# Designing a minibinder against a YbjN domain

An arginine, with a long aliphatic stem and a charged tip, sits among hydrophobic side chains on the strands of this bacterial YbjN domain-containing protein. That surface is the site addressed by a helical minibinder of 63 residues. All structures and effects described here come from a structural model, and although they are likely, none has been verified by experiment.

Target sequence: MVTQNDVEIYLDDCGFPFEAVGEGIWRVESPDNKVENIIVSYEAPILFMRVKLMPVPTKKRETFYRRLLELNATEIPHGAFGIEQENVVVIDTLQVENLDRNELQASIDSLAFTVAQYYKELKTYIEN

Starting binder: MSLFKLFSNPEFSDEDAEEGLEFFEKNLKGDPKRIAFFQDQFGGSPIFDRALAEYERRLAARQ

Co-folded model of the target and the binder:
Amino acid sequence: MVTQNDVEIYLDDCGFPFEAVGEGIWRVESPDNKVENIIVSYEAPILFMRVKLMPVPTKKRETFYRRLLELNATEIPHGAFGIEQENVVVIDTLQVENLDRNELQASIDSLAFTVAQYYKELKTYIEN
Amino acid sequence: MSLFKLFSNPEFSDEDAEEGLEFFEKNLKGDPKRIAFFQDQFGGSPIFDRALAEYERRLAARQ
């Protein structure tokens, strides 16, 4: 079973800048995608990963939610958009059993790329 | 309980609020930088705000 220390080794080997913000909780950066606040939380048997993207718009919420669901179905290879209170998040999870460095790298890269690809489009729902 | 499930659920019990407080006691260690980070990430969640207010009250009482 991959431990908290193993996760830190993986983050370092992948080249992601990171900072401990609690026991088994890290703030992780993807500079290439300009994403600074990826939360990685070790909660065996699961490793949770989450990025807070933007507040949920106050208008055209039904159209907005439909768009998130469409993106989940067609564009996101791993993880999903979600709603956390009044915020849009992107989340992914991994099993810590036999987790390897490449799986962690792929998950973090996918989250960061999803944010980078869709933030501008989704933000337009707030601007109008 | 998962950090994200705890703070993302709009319906919570007194037990959930106690779990939030335990999380803060374990992880924040009175560190202003950590407190600011979690507030930036989870502020506005009802259970987060309730648990953080109690945590900060307890920190002040320790002075």

The arginine is target R50. In the starting design, binder F4 from helix 1 and F42 from helix 3 rest against it and target I39, while binder Q41 hydrogen-bonds to it. To one side, binder L3 and F23 meet target I25, and binder R34, F37 and F38 gather around target V21. The end of helix 1 and the following loop run past target E84 and Q85.

All mutations are in the binder. Each mutant is built on the best design so far, called the reference, and compared with it.

## The Q85 edge, helix 3 and helix 4

N9Q is predicted to be advantageous. This loop position makes a backbone hydrogen bond with target Q85 both before and after the side chain lengthens. Elsewhere, binder S2 loses its hydrogen bond to target E43 and binder F4 leaves target S41, so the contacts do not explain the gain. N9Q is carried forward as the reference.

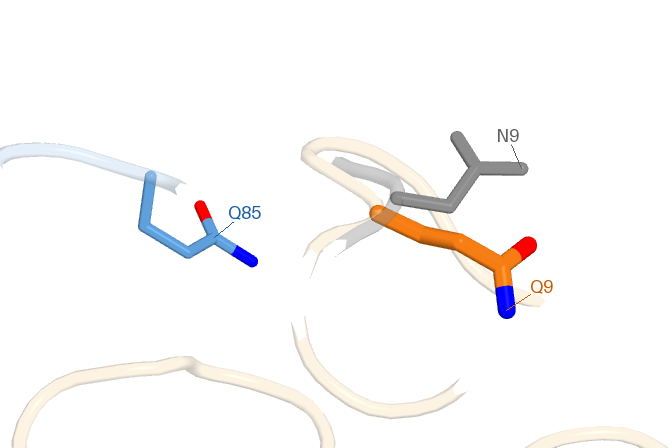
N9Q beside target Q85, with the old side chain in gray, the new one in orange and target residues in blue. In every panel, a dashed line is a polar contact in that particular model; a bond that most other predictions lack is treated as absent in the text.

R34A/S45T is predicted to bind much more weakly. Binder R34, in helix 3, lies against target V21, which alanine hardly reaches. Loop residue 45 keeps its contact with target Q85 as threonine, while binder F42 loses touch with target E84. Uncovering the valine is a plausible cause, although neither mutation is tested alone.

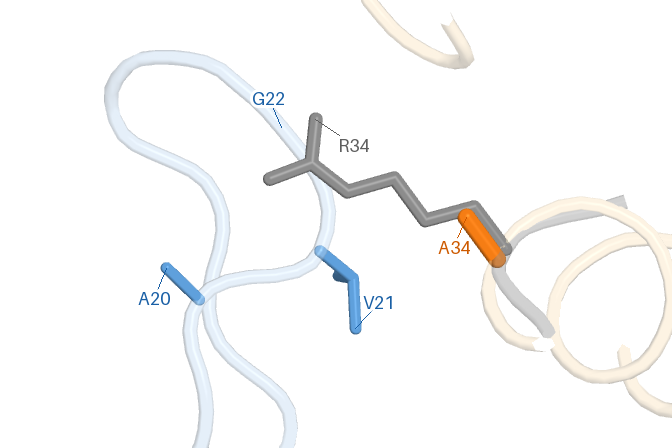
R34A near target A20, V21 and G22.

R58E is inferior by the score. Neither side chain at this helix 4 position has a lasting contact with the target, and binder F4 even regains target S41. The charge reversal may disturb the binder's own electrostatics or disfavor approach to an acidic target, but the contacts offer no explanation.

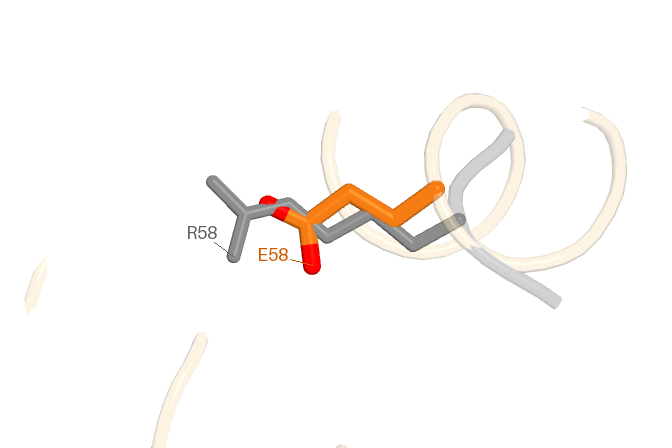
R58E, with no target residue close enough to be drawn.

F42H gives a poorer predicted binder. The phenylalanine in helix 3 rests on target I39, R50 and E84, whereas histidine only grazes them. A smaller, more polar ring probably covers the isoleucine and the arginine stem less well. A salt bridge gained between binder K33 and target E19 does not make up the difference.

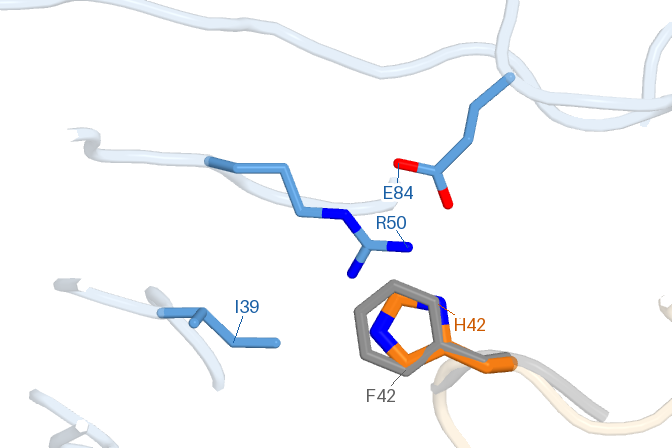
F42H among target I39, R50 and E84.

## Helix 1 and the polar margin

L3F/D16R is predicted to be tolerated, leaving the score about level. In helix 1, phenylalanine keeps leucine's contact with target I25 and extends to target S41, but the backbone hydrogen bond to target E43 disappears. Binder S2 bonds to that glutamate instead, and binder F4 picks up target S41. Position 16, in helix 2, stays clear of the target. The reference remains N9Q.

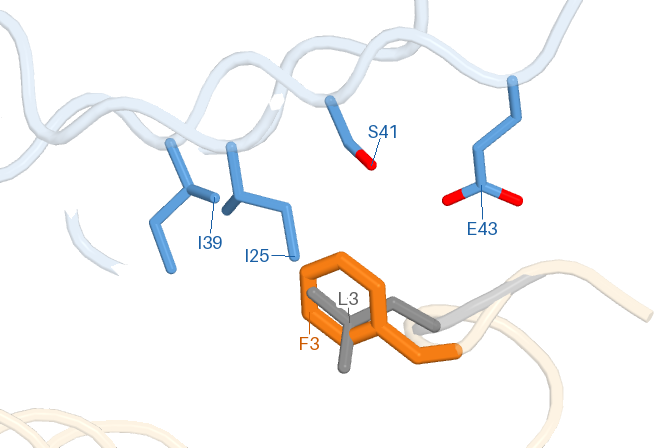
L3F near target I25, I39, S41 and E43.

F7Y/S8N is expected to hurt. At the end of helix 1, tyrosine trades the phenylalanine's faint contact with target Q85 for one with target E84, while asparagine loses the serine's contact with that same glutamate. Binder Q9 no longer makes its backbone hydrogen bond to target Q85, and binder S2 and F42 leave target F48 and E84, respectively. The larger side chains may shift this stretch out of position, though their effects cannot be separated.

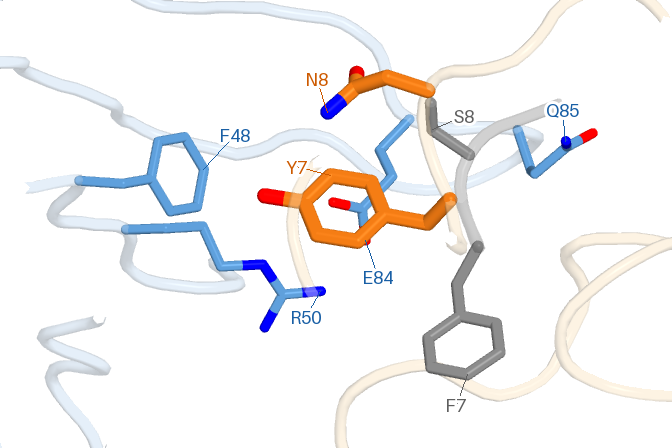
F7Y/S8N near target F48, R50, E84 and Q85.

Q9N/D40T is predicted to bind more weakly. Back as asparagine, loop residue 9 loses its backbone hydrogen bond and only brushes target Q85. Residue 40, in helix 3, keeps its backbone hydrogen bond with target K52. Undoing N9Q could account for the decline, in keeping with that mutation's earlier effect, so the contribution of threonine remains uncertain.

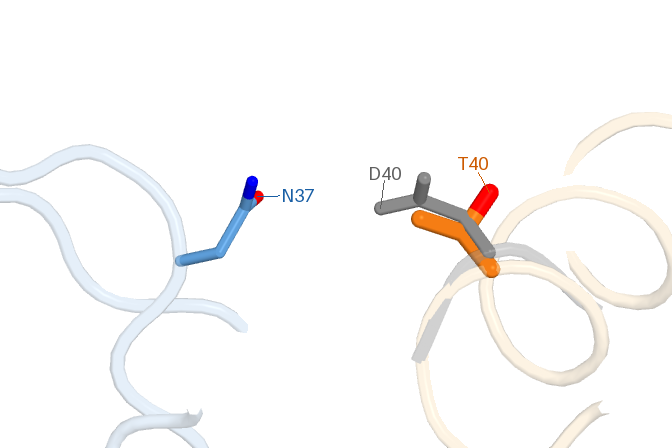
D40T beside target N37.

## Around I25 and the loop after helix 1

L3F/N27H is superior by the score. Binder F3 spans target I25 and S41, this time retaining the backbone hydrogen bond to target E43. In helix 2, H27 preserves the asparagine's contact with target G22 and its hydrogen bond to the backbone of target E23, and also lies against target E23 and I25.

Histidine seems suited to this spot because it combines hydrogen bonding with a flat surface that can cover a hydrophobic neighbor. The level result for L3F/D16R hints that H27 matters, but N27H is never tested alone, so the gain belongs to the pair. Both mutations join N9Q in the new reference.

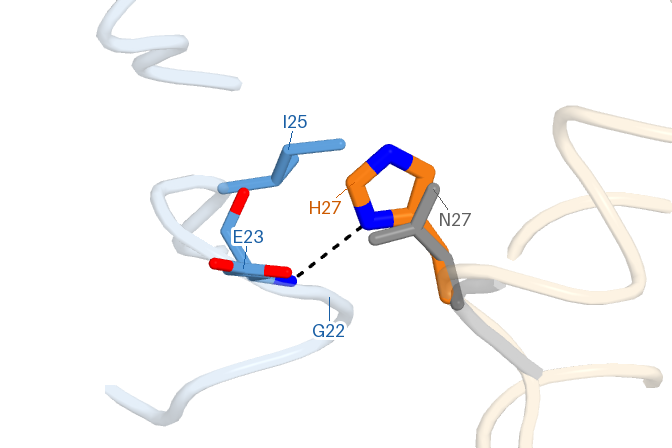
N27H against target G22, E23 and I25.

S8A/E19A makes little predicted difference and is not kept. Like serine, alanine at position 8 touches target E84 and makes a backbone hydrogen bond with target Q85, which suggests that the hydroxyl is dispensable. Binder residue 19, in helix 2, has no persistent target contact in either form.

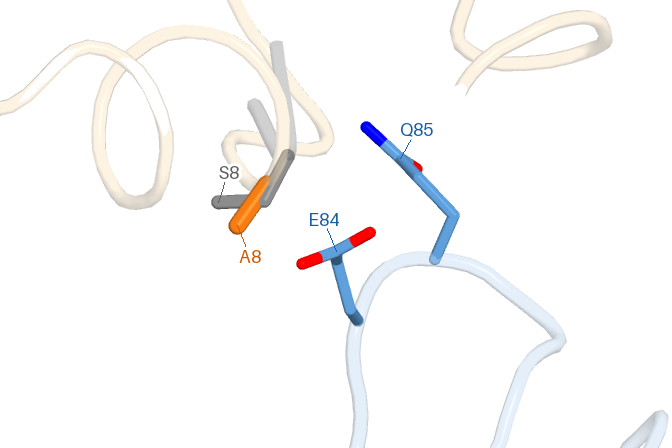
S8A beside target E84 and Q85.

F3K/P10S is predicted to be damaging. Lysine gives up the ring's contacts with target I25 and S41, instead lying along target E43 and hydrogen-bonding to the backbone of target E23 and Y42. Binder F4 picks up the vacated residues but loses target R50, and binder Q41 loses target I39. Loop residue 10 only skims target Q85 either way. The new polar bonds probably compensate poorly for the lost hydrophobic cover, though P10S may also loosen the loop.

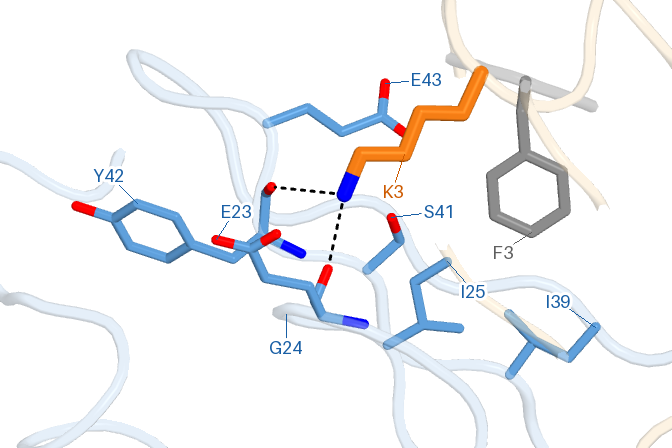
F3K near target E23, I25, S41, Y42 and E43.

S8A alone is predicted to be tolerated, with no clear gain. The backbone hydrogen bond to target Q85 survives, although contact with target E84 lapses this time. As in S8A/E19A, binder S2 gains a hydrogen bond to target E43 and binder F7 a backbone one to target Q85. These peripheral bonds appear to count for little, and the reference keeps serine.

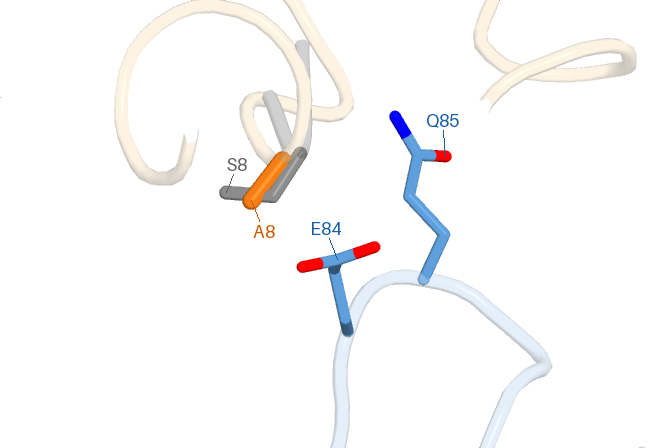
S8A on its own, near target E84 and Q85.

## Helix 2 and the binder's outer positions

F24M/E56R leaves predicted binding essentially unchanged and is set aside. Neither position 24 in helix 2 nor position 56 in helix 4 engages the target before or after mutation. Binder F38 gains a contact with target I25, without evident benefit.

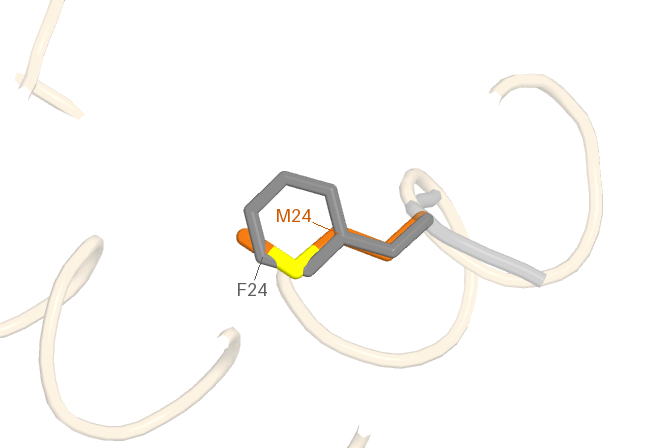
F24M, with no target residue near enough to be shown.

F23M is a far poorer predicted binder. Unlike its neighbor F24, binder F23 rests on target I25, and methionine fails to hold that contact. Binder S2 and S8 also lose target F48 and E84, respectively, and gains at binder F4, F7 and F38 do not rescue the mutant. Since methionine is also hydrophobic, the ring's breadth and rigidity are probably what this position needs.

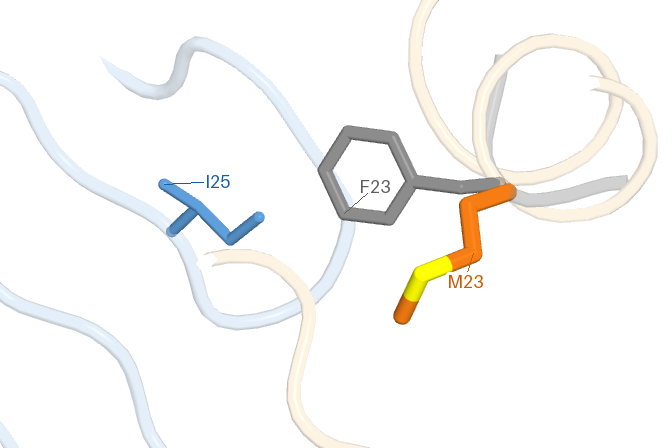
F23M beside target I25.

With E19A/E56R, the score stays about where it is. These helix 2 and helix 4 positions make no sustained target contact, and the rest of the interface is undisturbed. The acidic side chains appear unnecessary, but replacing them brings nothing to carry forward.

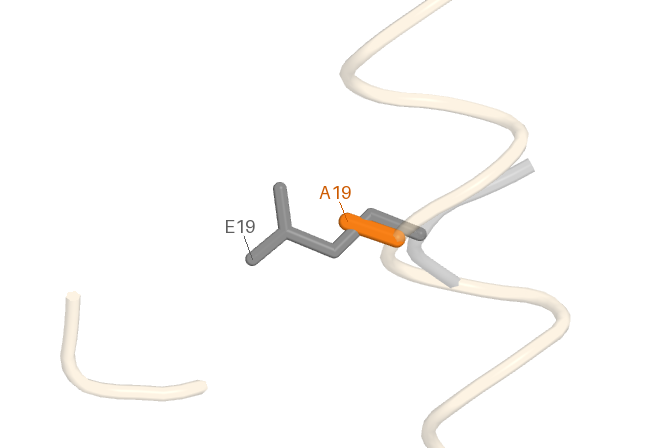
E19A, with no target residue within drawing range.

P10K/E19A is expected neither to help nor to hurt, and the reference stands. Lysine in the loop, like proline, makes only glancing contact with target Q85, and binder residue 19 remains off the interface. Binder F7 and S45 gain hydrogen bonds to target Q85, the former through the backbone, again with no clear return. Proline therefore seems optional, which points toward F3K as the likelier problem in F3K/P10S.

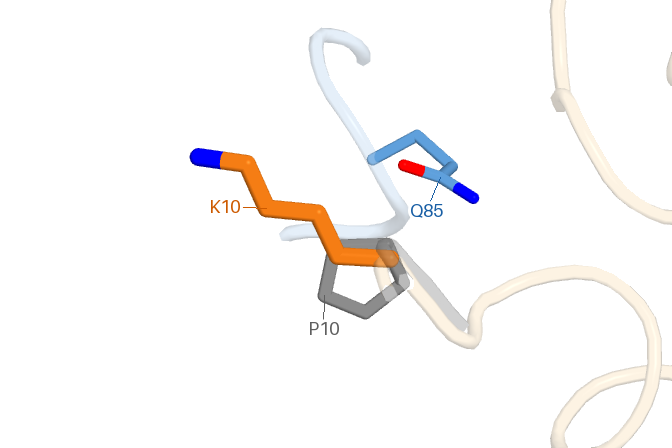
P10K near target Q85.

## The central face and helix 4

F38D/D40E is predicted to be severely damaging. In the reference, these helix 3 residues supply a contact with target V21 and a backbone hydrogen bond with target K52, respectively. The model cannot place the mutant on the target with confidence, so its contacts are unknown. Putting a carboxylate where a ring meets valine is the more likely cause, but D40E is not isolated.

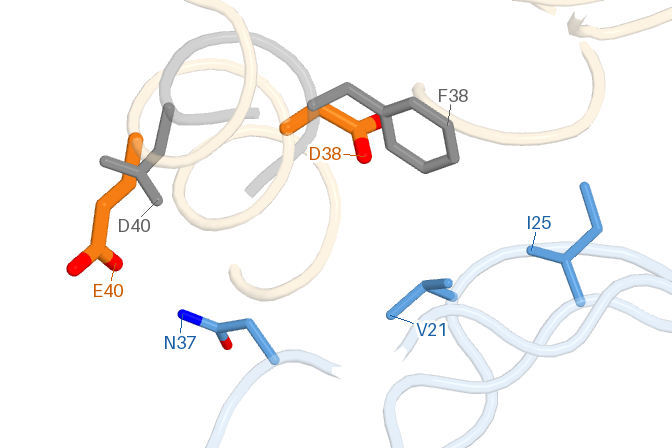
F38D/D40E laid onto the earlier design's pose, near target V21, I25 and N37.

F3Q/L28D is far inferior by the score. Glutamine loses the ring's contacts with target I25 and S41 and the backbone hydrogen bond to target E43, which it now scarcely touches. As in F3K/P10S, binder F4 takes up target I25 and S41 and lets go of target R50, suggesting that a polar residue 3 unsettles helix 1. Position 28 in helix 2 does not engage the target, but replacing leucine with a charge could destabilize the binder itself. Either mutation may contribute.

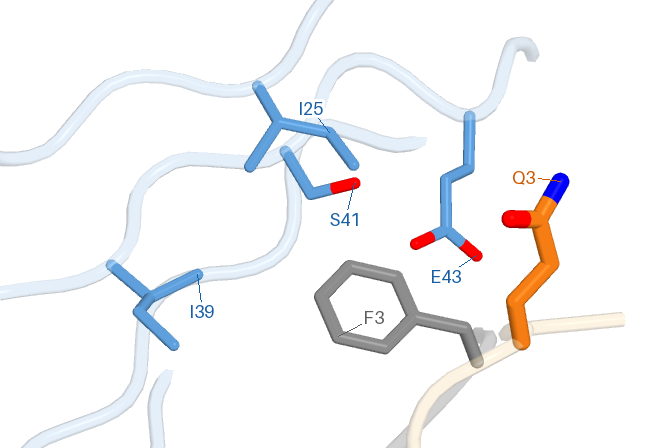
F3Q near target I25, I39, S41 and E43.

F42A is expected to hurt greatly. Alanine cannot reach target I39 or R50, both of which the ring contacts in the reference. The disruption spreads, with binder F3 losing target I25 and S41 and binder S2 losing target F48. Together with the milder decline for F42H, this suggests that a large hydrophobic ring here both covers the target and helps seat helix 1.

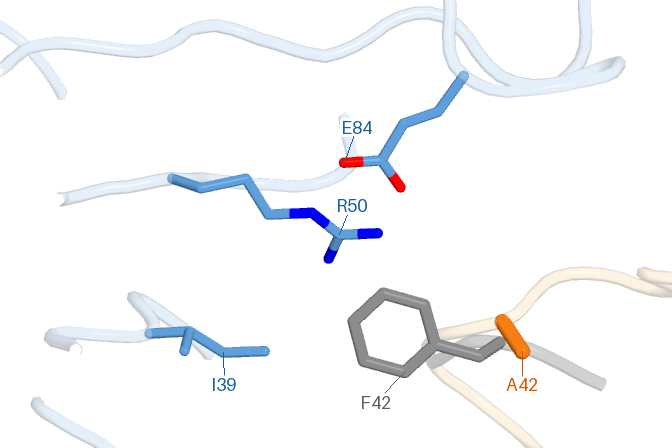
F42A near target I39, R50 and E84.

R58L is predicted to be tolerated but offers no advantage, so it is not kept. Neither residue at this helix 4 position engages the target. Because leucine also removes the positive charge, the earlier cost of R58E more plausibly comes from introducing glutamate than from losing arginine.

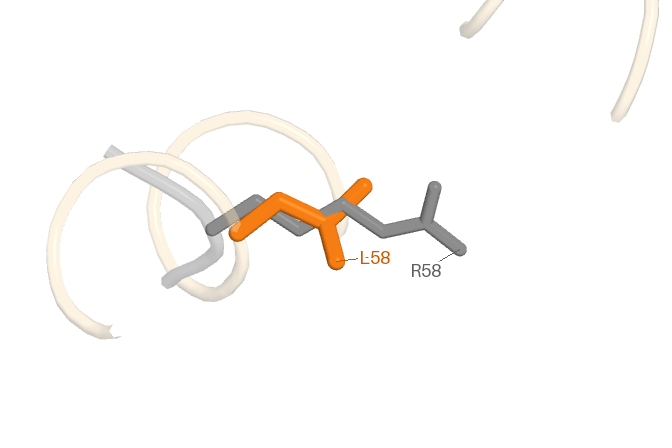
R58L, with no target residue close enough to appear.

## The complex and the target's preferences

The best design overall is L3F/N9Q/N27H. It is a far better predicted binder than the starting design, and its interface is modelled with confidence.

Final binder: MSFFKLFSQPEFSDEDAEEGLEFFEKHLKGDPKRIAFFQDQFGGSPIFDRALAEYERRLAARQ

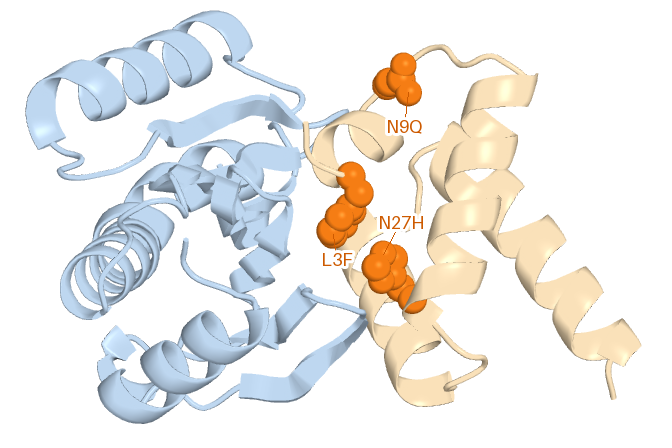
The whole final complex, with the target in pale blue, the binder in pale orange and the side chains that differ from the start as orange spheres.

The predictions favor broad hydrophobic cover of target V21, I25, I39 and the stem of R50. The clearest preferences are for phenylalanine at binder position 42, over target I39 and R50, and at position 23, against target I25. Paired mutations also suggest keeping a hydrophobic residue at binder position 3, and F38 and a long side chain at position 34 beside target V21. Binder F4, F37 and Q41 complete the central interface, but their importance is untested.

At the margins, the model favors binder H27, in combination with F3, where it can touch target I25 while bonding to the backbone of target E23. It prefers glutamine to asparagine at binder position 9 and accepts a small serine or alanine at position 8. Binder positions 10, 19, 24 and 56 allow some variation, and extra hydrogen bonds to target E43 or Q85 bring no consistent gain.

The changes to avoid, on these predictions, are shrinking the central rings, placing polar or charged side chains at binder positions 3, 38 or 42, and introducing an acid at position 58 or possibly 28.